Client: My target is a bacterial ASCH domain-containing protein: MIPEFVNGLRPLELGEPGELRSRLIDLIVNGNKRATAGALQWDYESGEPIEAVGEKFAVVGNNNEHVATIEITRVEVSRFADVPDEFALAEAEGDLTGDDFRESHLKFWNECGYDINDDSKIVLAYFELIEVHQ

My starting nanobody is: QVQLQESGGGLVQAGGSLRLSCAASGFTVSHLNIGWYRQAPGKEREFVAWIFVNGITKYADSVKGRFTISRDNAKNTVYLQMNSLKPEDTAVYYCARPPYLFSPKSLYWGQGTQVTVSS

Co-folded model of the target and the binder:
């Protein structure tokens, strides 16, 4: 069960618990995963601020324990059509290009009922590892 | 992990009503996009309704005007009110959510509740 805050920080929930979550956490710890994306219209409540530079997040493990801390280093709001190769690689979810990102995220976001088109605003949040707690 | 638990299914005659509940633990439902899907025997799981954190609701054409999705933050629950039920609404109904805040590109599913509409 993930509370709204973990040690005073917003949680970063990576995949479902188990092997997937462990693998995604390893990618952050190894420095390969350095970014995450959100759909501005669909993933944020009215009045909810997007991620801010300097903001820290609690990476949660398979028992929802605080296993690592990351800090946001760069935030951009981009058109879906304009998400760059750099971001796709930094997100480290198997996409090698911006076109790969568009294909995989459109598929997922359409499954969620989001209306995503070329002009949809995507929050691109880059981060770095601050501390490993395990 | 946030658990989703469906309830409220059952047997009802055509033209009747049921209200399904999706109770979420771990987060308030105001922080989650929550959807309902259904699966009839021998068919693929299909979209029924969504309620989004931005306040938008969406419905499949086949249920529009008959089903209403809503949330009750005091009870941490999302409801699907199903009116004017038809035999073709017979299915297992599942609630679903995306990950909280960040993407792993998969939905989390409840265990499902059976709805059976007799003619």

How does it sit?

Consultant: CDR2 covers target W42 and Y114, CDR1 meets the target's N-terminus, and CDR3 reaches from target E13 to the helix carrying F108. Numbering is sequential along each chain; substituted positions are the binder's, and their contact partners are the target's. All structures and outcomes here are computed, not measured.

Client: Take G to Q at position 26 in CDR1, with R to Y at 97 and P to Q at 99 in CDR3. G26 grazes the N-terminus, R97 salt-bridges E13, and P99 brushes E13 and F108. True or false: affinity would rise.

Consultant: False; predicted affinity drops sharply, and no reliable pose emerges. Losing the salt bridge may contribute.

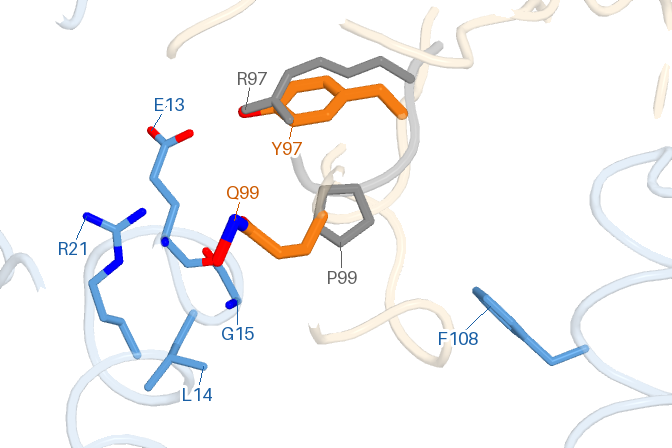
Substitutions at 97 and 99 (old gray, new orange) with target E13 and F108 (blue). In every panel, a dashed line is a polar contact in that particular model; the text counts only contacts that most of the models share.

Client: Next, N to H at position 33 in CDR1, with V to R at 53 and I to L at 56 in CDR2. N33 hydrogen-bonds W42 and Y114, V53 touches Y44 and E45, and I56 touches W42. Is stronger binding likely?

Consultant: No, it is predicted to be far weaker. The placement is uncertain, though larger side chains might crowd this patch.

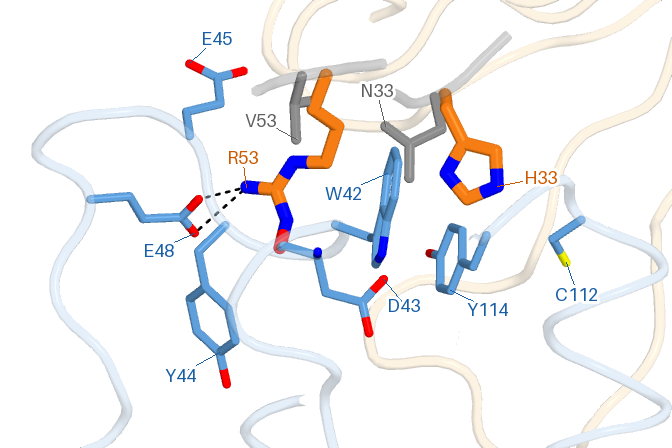
Substitutions at 33 and 53 with target W42, Y44 and Y114.

Client: F52 rests against W42 and Y114, N54 hydrogen-bonds Q41, and CDR3's P98 skims C112. F to W at position 52, N to L at 54 and P to L at 98 would impair recognition. True?

Consultant: True, modelled recognition suffers badly, leaving no dependable pose. Added bulk is one possible cause.

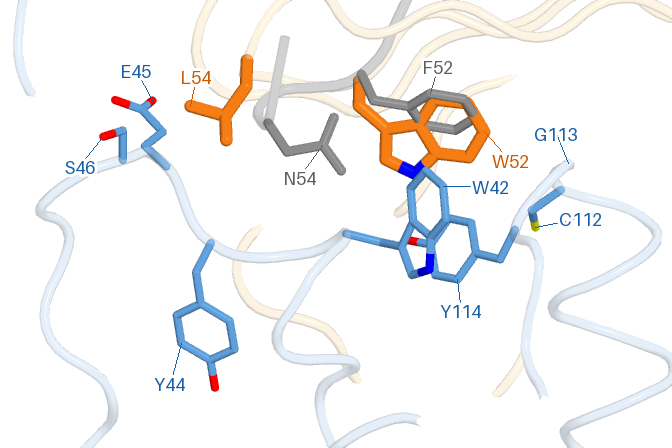
Substitutions at 52 and 54 with target W42 and Y114.

Client: Consider N to D at position 33, plus CDR3's F to Q at 102 and Y to R at 108. N33 bonds Y114, F102 contacts L12 and F57, and Y108 meets G15 and E16. True or false: this boosts affinity.

Consultant: False; computed affinity plunges, with no trustworthy pose. Glutamine may suit F102's largely nonpolar surroundings poorly.

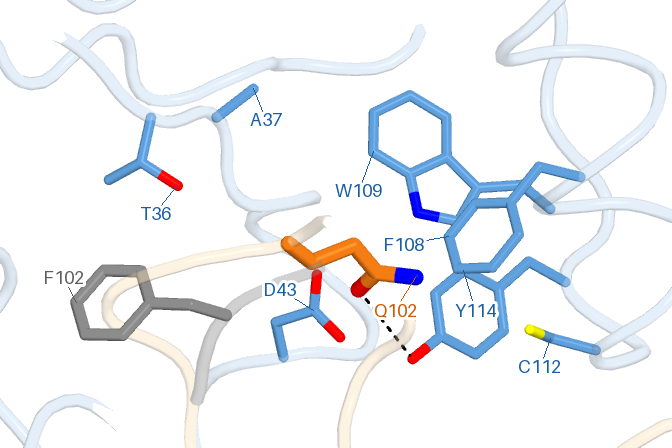
F to Q at 102 with target T36 and A37.

Client: What about F to E at position 52, I to Y at 56 and K to Y at 105? F52 and I56 touch W42; CDR3's K105 salt-bridges D95. Is binding likely to strengthen?

Consultant: No, it is expected to weaken greatly. The pose is unresolved, but sacrificing aromatic packing and a charge pair could explain it.

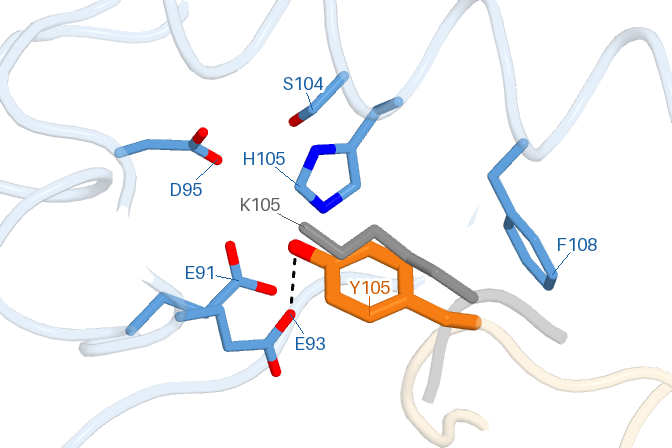
K to Y at 105 with target E93 and D95.

Client: CDR3's P104 leans on G15. P to S at position 104 would impair recognition. True?

Consultant: Not true; predicted recognition improves, and this variant becomes the working design. Serine hydrogen-bonds the G15 backbone, which proline cannot do, and that probably helps. Binder Y108 also gains packing against P17.

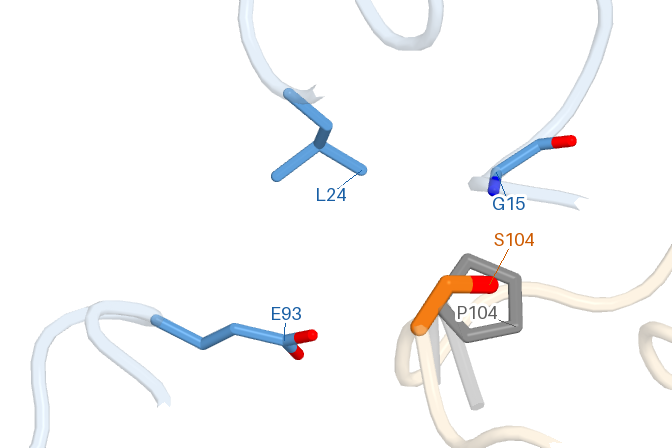
P to S at 104 with target G15.

Client: Now CDR1's T to F at position 28 and S to K at 30, with F to V at 52. T28 lacks a steady partner, S30 grazes E45, and F52 covers W42 and Y114. True or false: affinity rises.

Consultant: False; predicted affinity falls. Positions 28 and 30 gain no contacts. Valine still touches both rings, but binder N33, N54 and I56 lose interactions with W42, suggesting that phenylalanine organizes this patch.

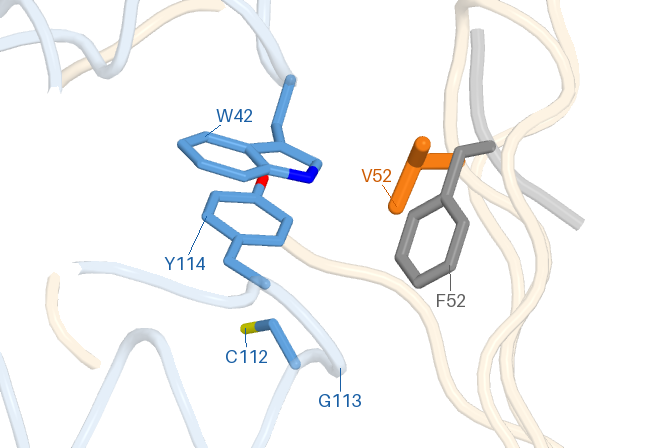
F to V at 52 with target W42 and Y114.

Client: S30 skims E45, N33 bonds W42 and Y114, and K105 pairs with D95. Are S to Q at position 30, N to Y at 33 and K to Y at 105 likely to strengthen binding?

Consultant: No, modelled binding is much weaker, without a credible pose. Tyrosines may fit poorly in those polar networks.

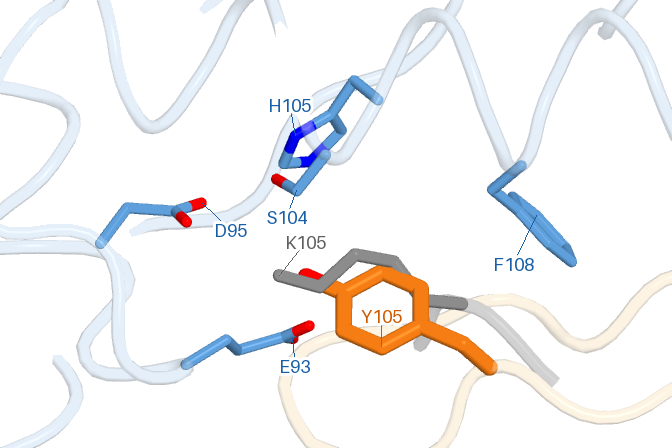
K to Y at 105, overlaid on the earlier pose, with target D95 and H105.

Client: G26 brushes E4. In CDR3, Y100 contacts P3, P11, E13 and E48, while S103 grazes T36, E91 and E93. G to A at position 26, Y to D at 100 and S to G at 103 would impair recognition. True?

Consultant: Not true; computed recognition improves, so all three enter the working design. D100 hydrogen-bonds the E13 backbone, while A26 and G103 make only glancing contacts. Binder S104 loses its G15 bond, and the contacts leave the gain unexplained.

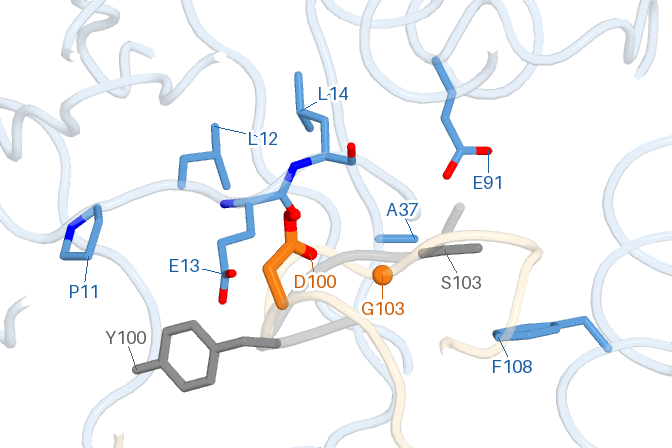
Substitutions at 100 and 103 with target P11, E13 and E91.

Client: Then H to R at position 31 in CDR1, with D to Y at 100 and L to M at 107 in CDR3. The old residues touch E45, E13 and E111, respectively. True or false: affinity increases.

Consultant: True, predicted affinity rises, making this the working design. R31 lies against E4, Y100 regains P11, and flexible M107 reaches both E111 and C112. Binder S104 also recovers its bond. Fuller packing may explain it, but no single substitution can take credit.

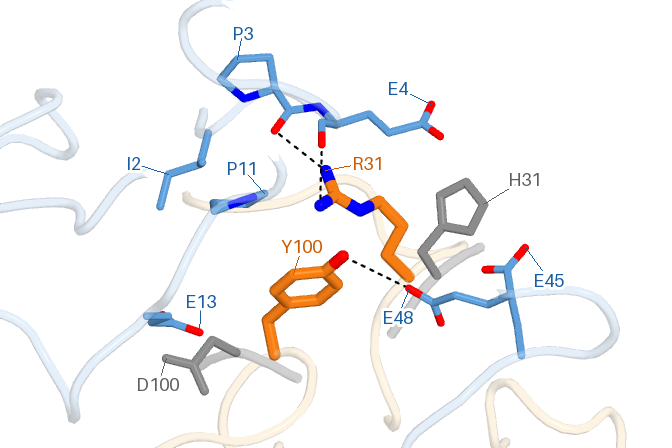
Substitutions at 31 and 100 with target E4, P11 and E13.

Client: CDR1's F27 contacts I2 and E13, I56 contacts W42, and CDR3's L101 contacts Y44. Are F to Y at position 27, I to G at 56 and L to I at 101 likely to strengthen binding?

Consultant: No, it is predicted to weaken. Y27 keeps only I2, G56 leaves W42, and I101 leaves Y44. That lost packing seems to outweigh a new salt bridge from binder R31 to E45.

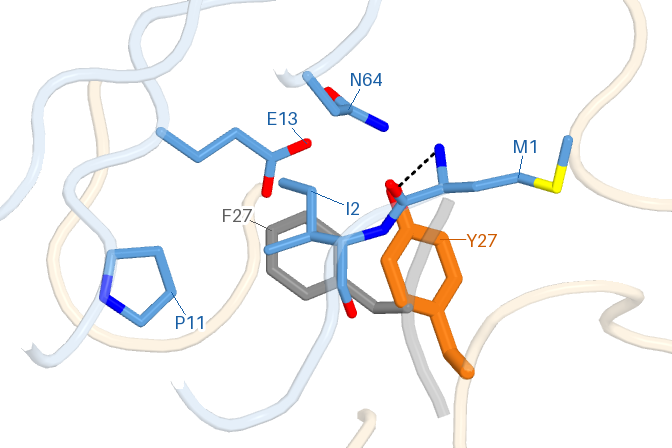
F to Y at 27 with target I2 and E13.

Client: V53 touches Y44 and E45, P98 touches C112, and binder S104 bonds G15. V to A at position 53, P to V at 98 and S to G at 104 would impair recognition. True?

Consultant: True, modelled recognition is severely impaired, with no clear placement. Removing proline and adding glycine might loosen CDR3.

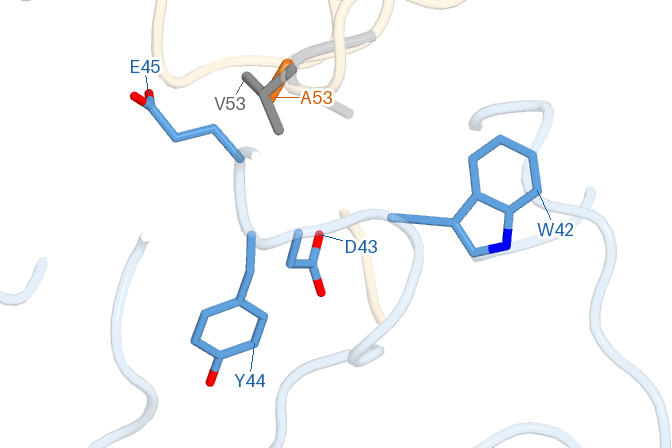
V to A at 53, overlaid on the earlier pose, with target Y44 and E45.

Client: G103 only brushes E13, T36 and E93. True or false: G to K at position 103 would boost affinity.

Consultant: False; computed affinity goes down, although lysine adds packing against L12 and T36. Perhaps the loop prefers a small residue, or partly burying the charge is costly.

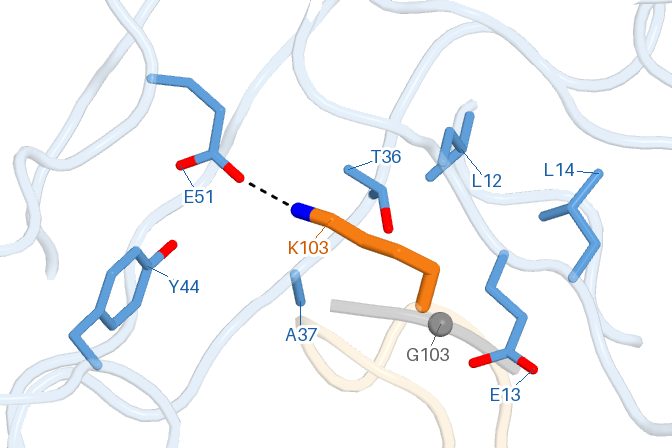
G to K at 103 with target L12 and T36.

Client: CDR2's K58 lies against W42, hydrogen-bonds G113 and salt-bridges D115. Is K to N at position 58 likely to strengthen binding?

Consultant: No, predicted binding weakens greatly. Asparagine keeps the G113 backbone bond but loses the other two partners, so lysine's length and charge probably matter.

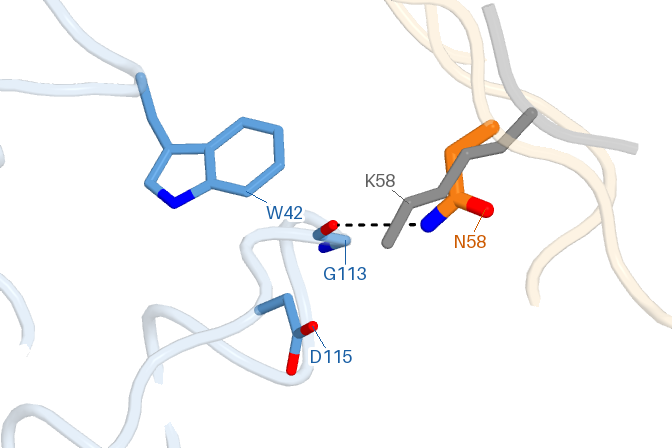
K to N at 58 with target W42, G113 and D115.

Client: F52 covers W42 and Y114, V53 meets Y44 and E45, and binder S104 bonds G15. F to H at position 52, V to T at 53 and S to R at 104 would impair recognition. True?

Consultant: True, a large loss is predicted, and the pose is unreliable. Added polarity may disturb the aromatic patch, or arginine may crowd G15.

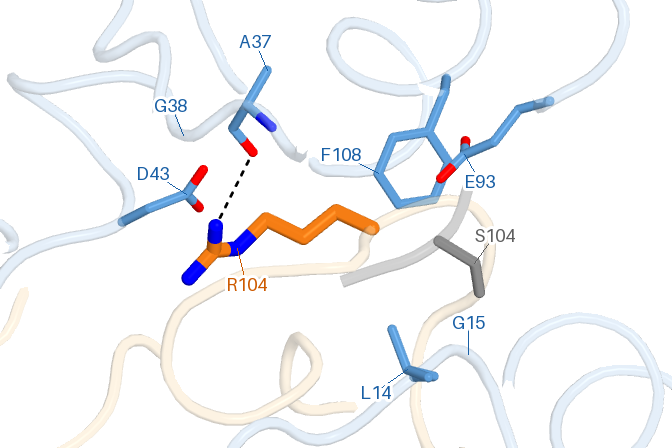
S to R at 104 with target G15 and E93.

Client: Take V to A at position 53, Y to T at 100 and Y to Q at 108. V53 touches Y44 and E45, Y100 touches P11 and E13, and Y108 hydrogen-bonds E13, G15 and E16. True or false: affinity improves.

Consultant: False; expected affinity falls steeply. A53 loses Y44, T100 loses P11, and Q108 merely rests against E16. The smaller side chains probably give up too much packing and hydrogen bonding.

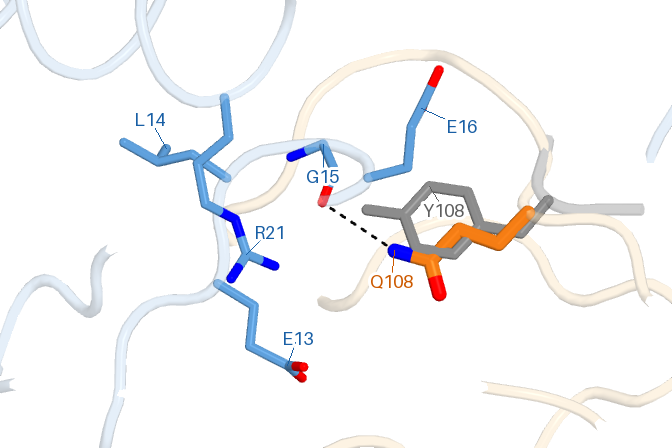
Y to Q at 108 with target E13, G15 and E16.

Client: Which variant ranks best overall?

Consultant: The working design carrying A26, R31, G103, S104 and M107. It has a confidently modelled interface and is predicted to bind far better than the start: QVQLQESGGGLVQAGGSLRLSCAASAFTVSRLNIGWYRQAPGKEREFVAWIFVNGITKYADSVKGRFTISRDNAKNTVYLQMNSLKPEDTAVYYCARPPYLFGSKSMYWGQGTQVTVSS

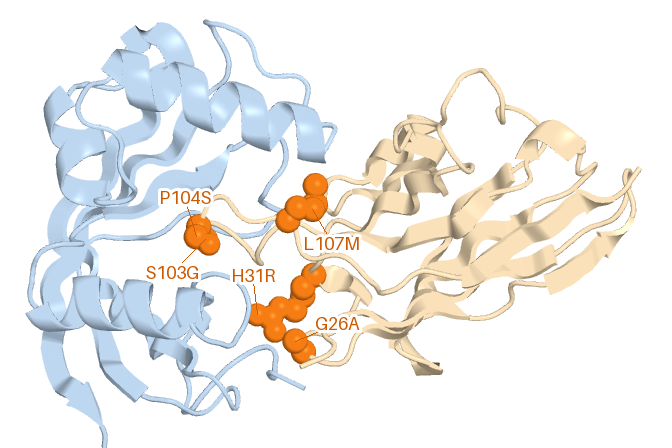
The final complex, with the target pale blue, the binder pale orange and side chains differing from the start as orange spheres.

Client: What does this target want from a binder?

Consultant: Single substitutions give the clearest guidance. The predictions favor a long, positive side chain at 58 to reach target D115, a small hydrogen-bond donor at 104 for target G15, and glycine over lysine at 103.

Grouped substitutions suggest more tentatively that R97 and K105 should stay positive for target E13 and D95. They favor compact, polar N33, aromatic F52, and aliphatic V53 and I56 around target W42, Y44 and Y114, along with CDR3 rings at 102 and 108. They argue against crowding or hollowing out the target's W42 patch, and against removing those salt bridges.